User: The target is an Arc family DNA-binding protein from Hyphomicrobiales.

Target sequence: MKILWLVATMSKKPIQPQDKYVLRLPDGLRDRIKDRASLTGRSMNTEIVRVLEKEFPEPMNLDSQLQHLLDLFTALRKVRGYEGAISGITDAVRDTVEAIATGRVPNVDENTRAQVRQTLDEWYDEQIKEERDRRDAAEFRYLQSQIDYDDDPGFPDHDDK

Starting minibinder: EEEEEEEEEEEEIEEKEEKYEKKIKKQLKLAIEVYHILQNSEDKSPEMLILVPIFMELIKILKEFLKELKKKRKKRK

Expert: Every structure and binding effect here is a computed prediction, not a measurement.

User: In the first round, where does the binder variant p.Lys72Pro stand relative to the template, meaning the best design so far?

Expert: It is level with the template in predicted binding. Neither lysine nor proline at this position, late in the binder's second helix, keeps a steady contact with the target, although binder Phe65 picks up target Leu76. Proline usually disrupts helices, but may be tolerated this near the end. The template stays.

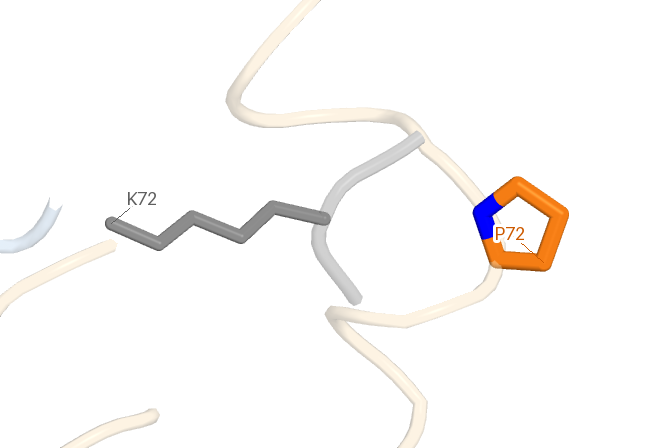
The p.Lys72Pro site, with the old binder laid onto the new pose, the old side chain gray and the new one orange; target residues, blue in close-ups, are too distant to appear. Here and below, any dashes link polar atoms that lie close in one sampled model; some don't hold up in repeat predictions, and the text doesn't count them.

User: I only have budget for variants that improve binding. Does p.Ile37Gln qualify?

Expert: It doesn't; predicted binding falls sharply. Ile37, in the binder's first helix, rests against target Gln115 and Val116. The glutamine variant has no reliably placed complex, so I can only infer that a longer, polar side chain suits this spot poorly. Isoleucine is kept.

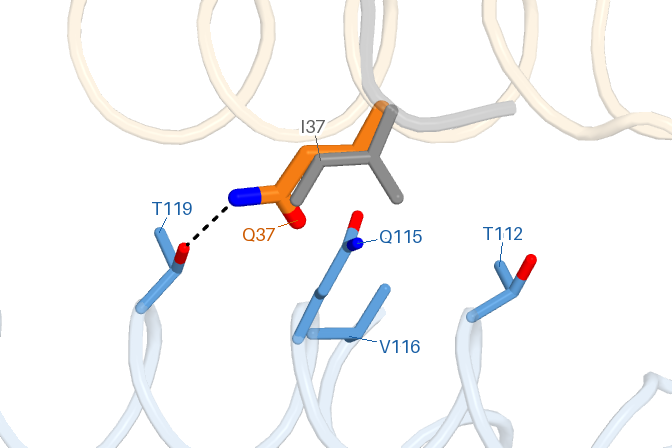
The p.Ile37Gln site with target Thr112, Gln115, Val116 and Thr119.

User: True or false: compared with the template, p.Phe65Ile changes binding very little.

Expert: True, as modeled. Phe65, in the binder's second helix, lies against target Phe73, Ala85, Ile86 and Ile89. Isoleucine retains Phe73 and Ile86, which suggests that a smaller hydrophobic side chain covers enough of this nonpolar patch. The template keeps phenylalanine.

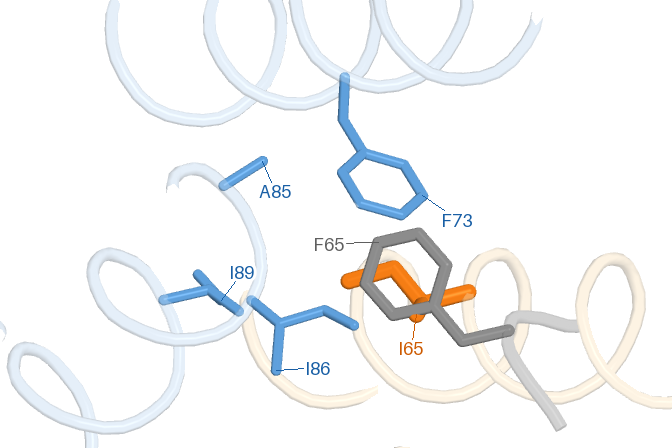
The p.Phe65Ile site with target Phe73, Ala85, Ile86 and Ile89.

User: Will p.Lys23Arg let the binder engage the target more strongly?

Expert: No, it is expected to bind about as strongly. Binder Lys23, in the first helix, touches target Thr90. Arginine keeps that contact and adds a hydrogen bond to it, packing against target Ser87 and a salt bridge to target Asp91. These polar gains may only repay the cost of shedding water. Lysine stays.

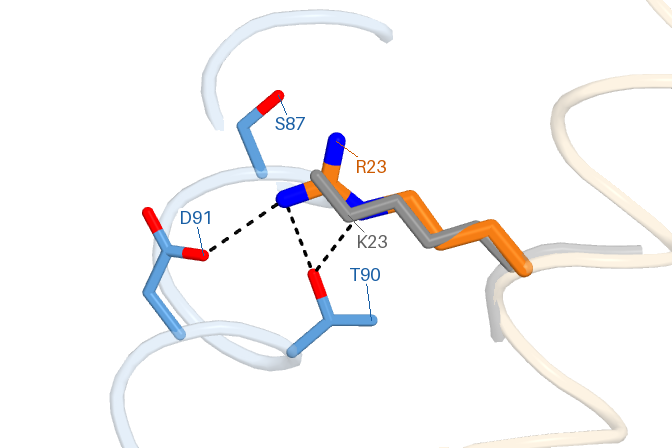
The p.Lys23Arg site with target Ser87, Thr90 and Asp91.

User: What consequence does p.Arg73His have for binding?

Expert: Essentially none is predicted. Near the end of the binder's second helix, neither residue holds a lasting contact with the target. Elsewhere, binder Ile54 loses its packing against target Leu66 at no evident cost. The template is unchanged.

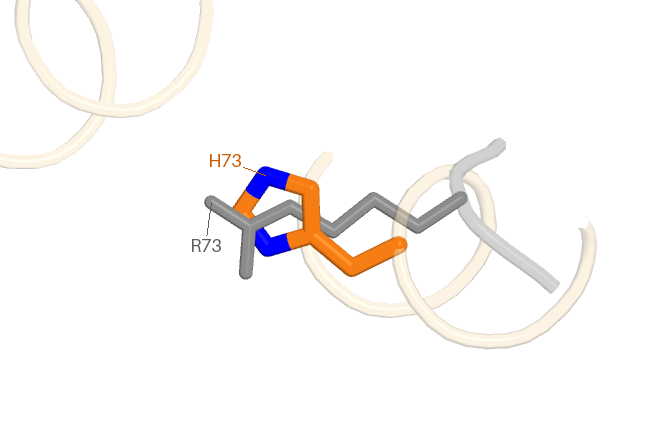
The p.Arg73His site, with the old binder overlaid on the new pose and no target residue near enough to draw.

User: Does the p.Lys16Arg + p.Glu47Tyr variant bind more tightly than the template?

Expert: No; predicted binding is far weaker. In the template, binder Lys16 in the first helix forms a salt bridge with target Glu83. Binder Glu47, early in the second helix, lies along the target loop of Val105, Pro106 and Asn107, hydrogen-bonding to the last. A bulky tyrosine might fit that loop badly, but the variant gives no trustworthy pose, and this round cannot separate the replacements. Both are dropped.

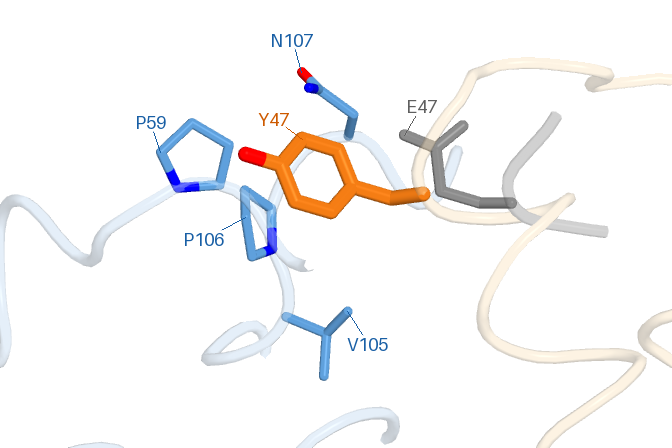
The p.Glu47Tyr site with target Pro59, Val105, Pro106 and Asn107.

User: Where does p.Lys23Arg + p.Leu51Asn stand relative to the template?

Expert: Behind it in predicted binding. Binder Arg23 repeats its earlier contacts, now also sitting near the like charge of target Arg94. Binder Leu51, in the second helix, nestles against target Leu62 and Ile100, whereas asparagine reaches only Leu62. Binder Gln27, Asp43 and Ser45 also lose hydrogen bonds to the target's backbone. Since the arginine alone is neutral, the likely cause is a polar amide in a hydrophobic site. Neither is kept.

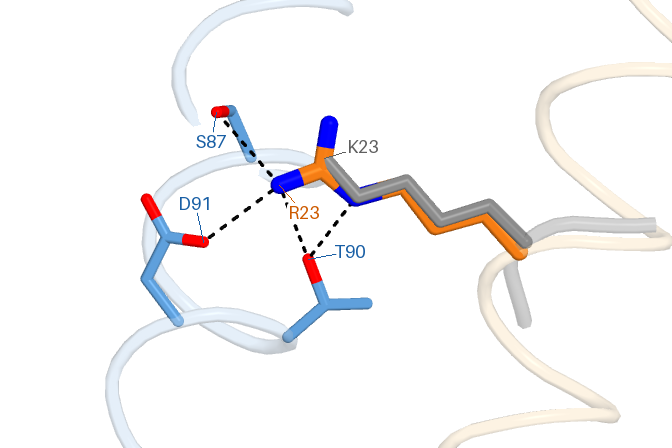
The p.Lys23Arg site with target Ser87, Thr90 and Asp91.

User: If I can only pay for improvements, does p.Gln27Asn qualify?

Expert: It qualifies; predicted binding goes up. Gln27, in the binder's first helix, touches target Thr90 and Trp123 and hydrogen-bonds to the backbone of Thr90. Asparagine, one methylene shorter, keeps only the packing against Thr90 in this model. The contacts don't explain the gain, though a shorter amide may be easier to accommodate. This variant becomes the template.

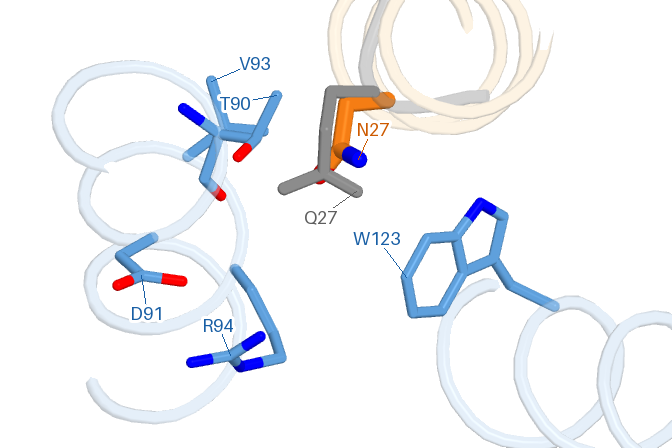
The p.Gln27Asn site with target Thr90, Asp91, Val93, Arg94 and Trp123.

User: True or false: p.Leu30His + p.Ile54Val makes little difference to binding.

Expert: False; modeled binding deteriorates severely. Binder Leu30, in the first helix, sits among target Val97, Leu120 and Trp123, while binder Ile54, in the second, only grazes target Leu66. No dependable pose emerges for the variant. Polar histidine in that hydrophobic cluster is the more plausible cause, though neither replacement is tested alone. Both are discarded.

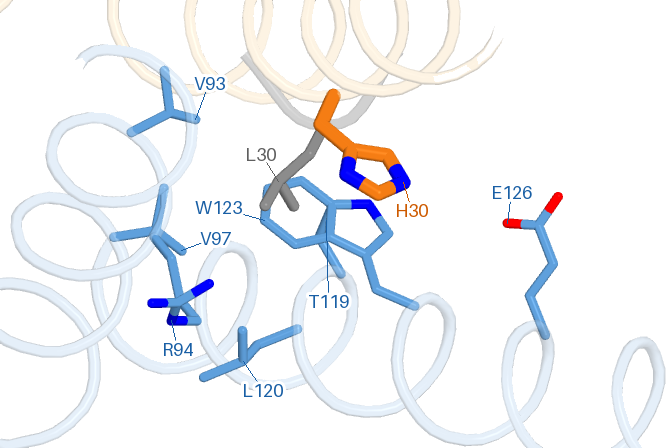
The p.Leu30His site with nearby target residues, including Val97, Leu120 and Trp123.

User: Will p.Lys26Asn + p.Glu47Gln make the binder hold the target more strongly?

Expert: No, about as strongly, by prediction. Binder Lys26, in the first helix, packs and hydrogen-bonds with target Trp123 and Gln127 and pairs with target Glu130. Asparagine loses that salt bridge, but binder Lys22 takes it over, perhaps compensating. Binder Gln47 only brushes target Pro106 and Asn107, so the glutamate's closer hold on the loop appears dispensable. The template stays.

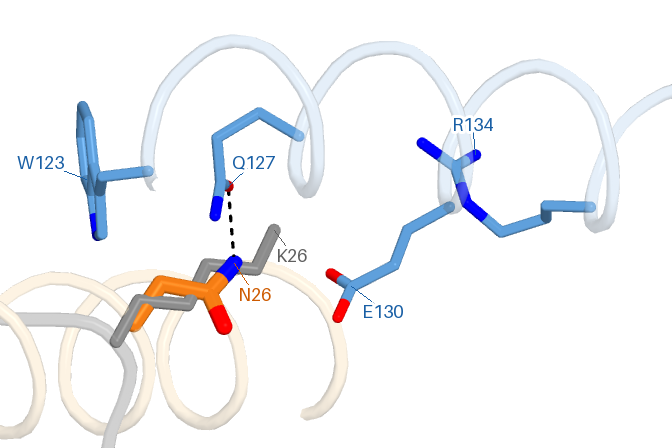
The p.Lys26Asn site with target Trp123, Gln127, Glu130 and Arg134.

User: What does p.Lys16Glu do to binding?

Expert: Computed binding is essentially unchanged. The binder's salt bridge to target Glu83 gives way to neighboring negative charges, so that bridge probably contributes little. This also points toward the tyrosine as the trouble in p.Lys16Arg + p.Glu47Tyr, without proving it. Lysine is retained.

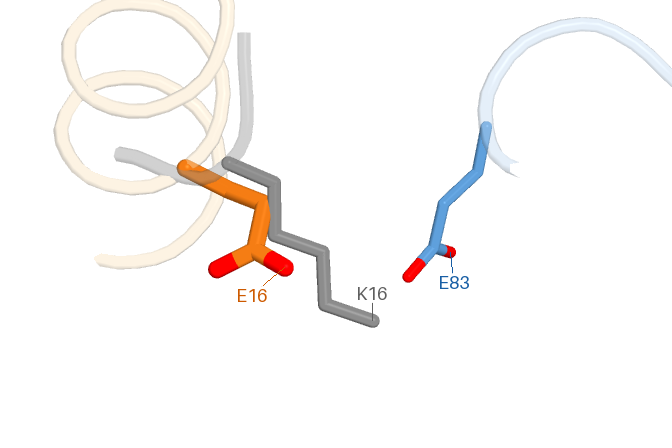
The p.Lys16Glu site with target Glu83.

User: Does p.Lys19Phe + p.Lys26Arg bind the target more tightly than the template?

Expert: Yes, it is predicted to bind more tightly. Binder position 19, in the first helix, has no stable target contact before or after. Binder Arg26 preserves the backbone hydrogen bond with target Trp123, the packing against Trp123 and Gln127, and the salt bridge to Glu130. It loses the hydrogen bond to target Gln127 but avoids lysine's closeness to the positive target Arg134. Elsewhere, binder Lys60 gains target Leu66, and binder Tyr20 loses its hydrogen bond to target Glu83. Reduced repulsion might help, but neither replacement can be credited alone. Both enter the template.

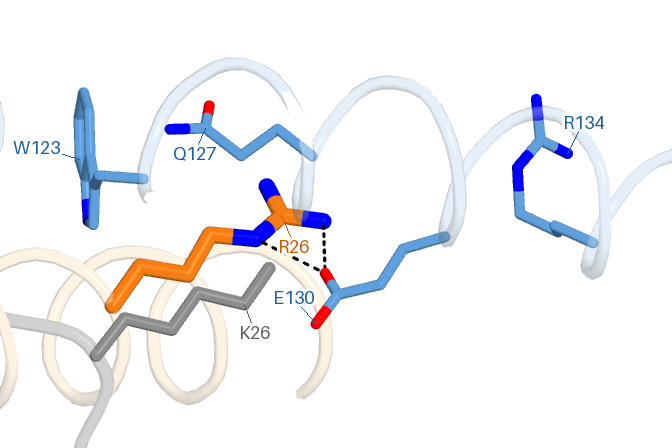
The p.Lys26Arg site with target Trp123, Gln127, Glu130 and Arg134.

User: How does p.Glu33Lys + p.Glu42Pro stand against this template?

Expert: Level with it in predicted binding. Binder position 33, in the first helix, leans on target Thr119 with either charge, and position 42, in the binder's loop, makes no consistent contact either way. Binder Lys60 lets go of target Leu66, and binder Glu68 loses its salt bridge to target Arg77, without apparent penalty. Neither replacement is adopted.

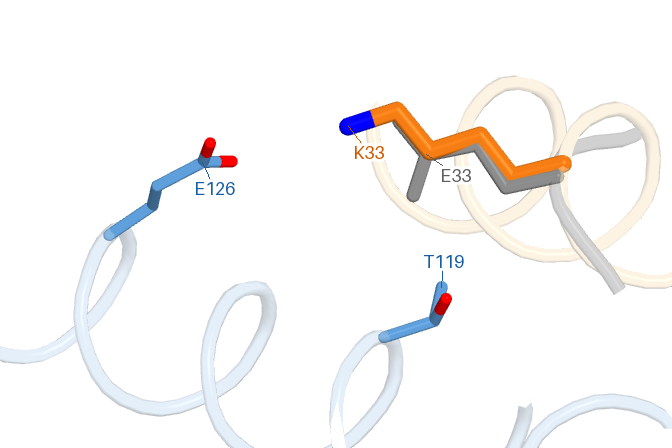
The p.Glu33Lys site with target Thr119 and Glu126.

User: Does p.Glu33Lys + p.Ile37Thr qualify for a budget reserved for better binding?

Expert: It doesn't; predicted binding is flat. Binder Lys33 again touches target Thr119, while binder Thr37 keeps target Gln115 and loses Val116. Threonine is tolerated where glutamine fares badly, so polarity alone cannot explain the earlier loss. A compact, beta-branched shape like isoleucine's may be what matters. The template holds.

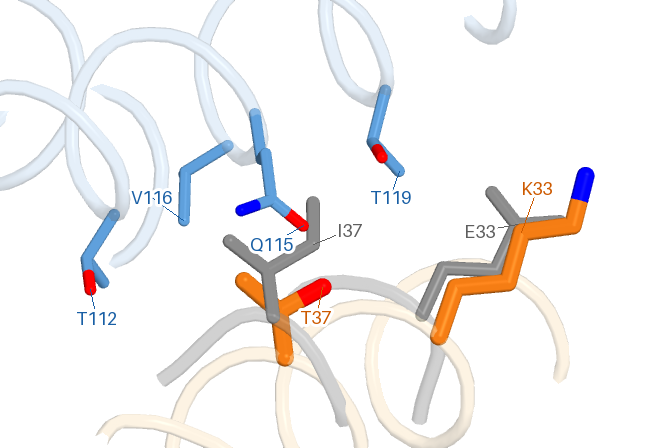
The p.Glu33Lys + p.Ile37Thr sites with target Thr112, Gln115, Val116 and Thr119.

User: True or false: p.Arg73Ser hardly changes binding.

Expert: True, according to the prediction. Like arginine and histidine, serine at binder position 73 finds no steady partner on the target, which probably explains the tolerance. Binder Glu57 loses contact with target Leu69, to little effect. Arginine remains.

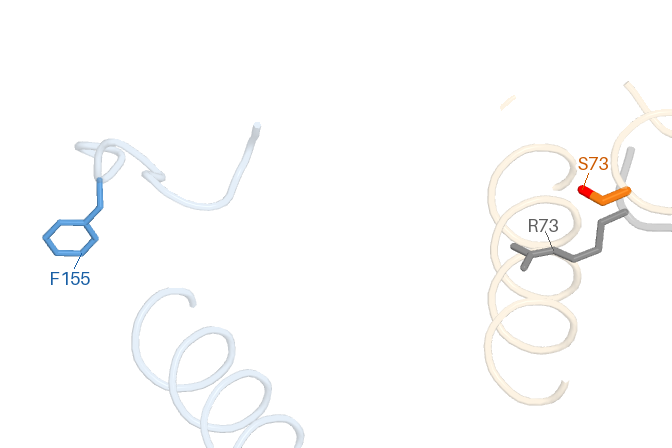
The p.Arg73Ser site with target Phe155.

User: Will p.Leu69Met let the binder engage more strongly?

Expert: No, modeled strength is about the same. Binder Leu69, in the second helix, has packing and a backbone hydrogen bond with target Tyr82. Methionine maintains neither, suggesting that this edge contact adds little. Leucine stays.

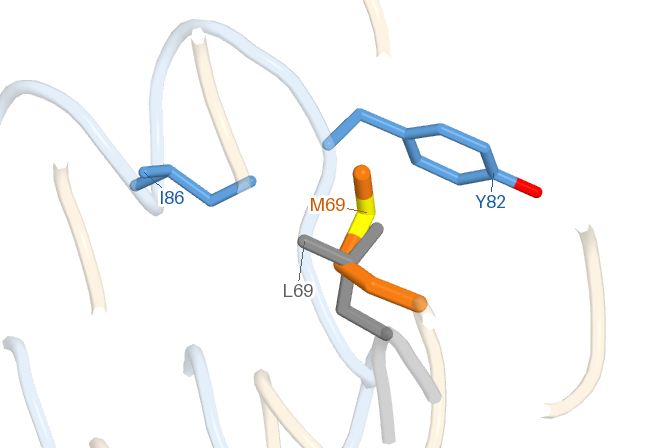
The p.Leu69Met site with target Tyr82 and Ile86.

User: What is the consequence of p.Val34Gly?

Expert: Predicted binding becomes weaker. Val34, in the binder's first helix, fits against target Val97 and Val116, and glycine has no side chain to reach them. Binder Ala31 and Ile50 gain contacts with target Val93 and Leu62, respectively, while binder Glu57, Lys60 and Phe65 lose some packing. An unfilled space and glycine's poor helix propensity are both plausible causes. Valine is kept.

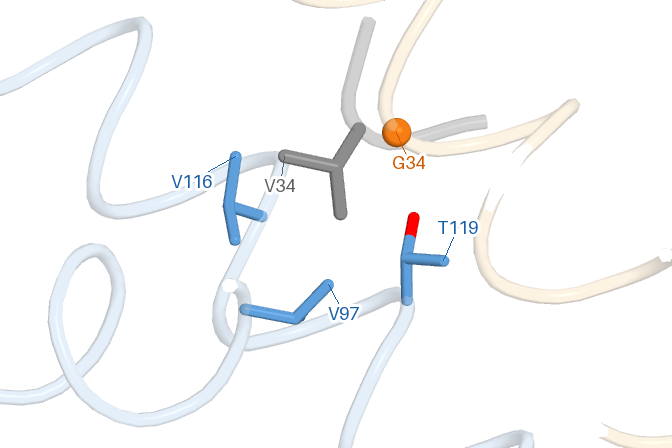
The p.Val34Gly site with target Val97, Val116 and Thr119.

User: Does the p.Val34Thr variant bind more tightly than the template?

Expert: No, predicted binding is essentially unchanged. Threonine has nearly valine's shape and still meets target Val97 and Val116, although binder Lys60 and Phe65 slip from target Leu66 and Tyr82, respectively. Set beside glycine, this suggests that filling the space matters more than being strictly nonpolar. The template keeps valine.

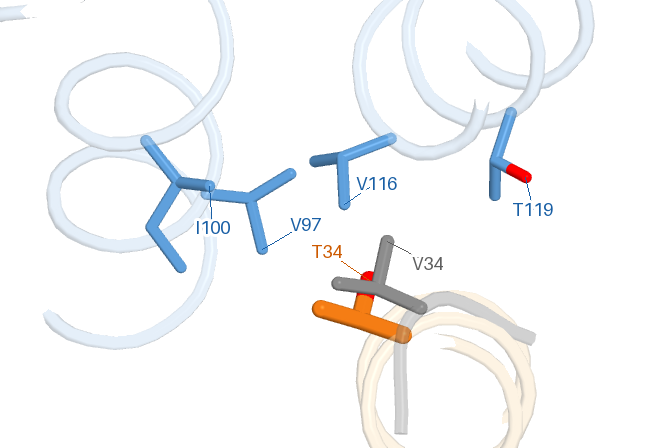
The p.Val34Thr site with target Val97, Ile100, Val116 and Thr119.

User: Which design comes out best overall?

Expert: The one carrying p.Lys19Phe + p.Lys26Arg + p.Gln27Asn. It is predicted to bind better than the starting design, and its interface is modeled with confidence.

Final sequence: EEEEEEEEEEEEIEEKEEFYEKKIKRNLKLAIEVYHILQNSEDKSPEMLILVPIFMELIKILKEFLKELKKKRKKRK

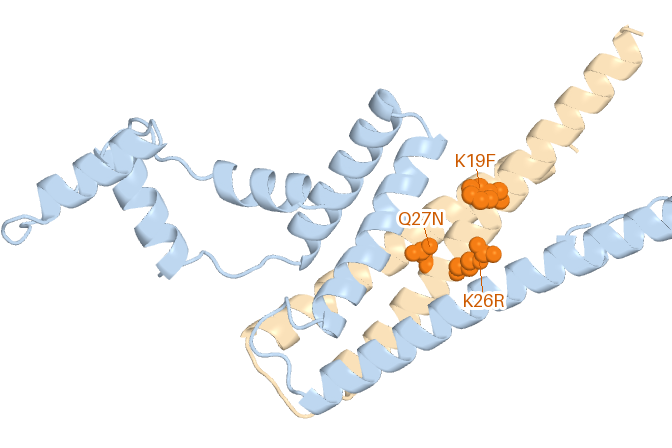
The whole final complex, with the target pale blue, the binder pale orange and the side chains that differ from the start as orange spheres.

User: What does this target want from a binder?

Expert: The predictions favor a largely hydrophobic face spread over both binder helices. In the first, that means leucine at 30 against target Val97, Leu120 and Trp123, and compact, beta-branched residues at 34 and 37 near target Val116, where threonine is tolerated. In the second, it means leucine at 51 against target Ile100, and phenylalanine or isoleucine at 65 against target Phe73 and Ile86. Binder Phe55, Leu58, Ile61 and Leu62 extend this face, though no round tests them.

Beside target Thr90 and Trp123, the predictions prefer asparagine to glutamine at binder position 27, and favor arginine at 26 together with phenylalanine at 19. Adding a salt bridge at binder position 23, reversing the charge at 16 or 33, or altering 69, 72 or 73 brings no expected gain.

The binder residues to avoid are glycine at 34, glutamine at 37 and probably asparagine at 51. Histidine at 30 and tyrosine at 47 are also suspect, although the predictions against them come only from paired replacements.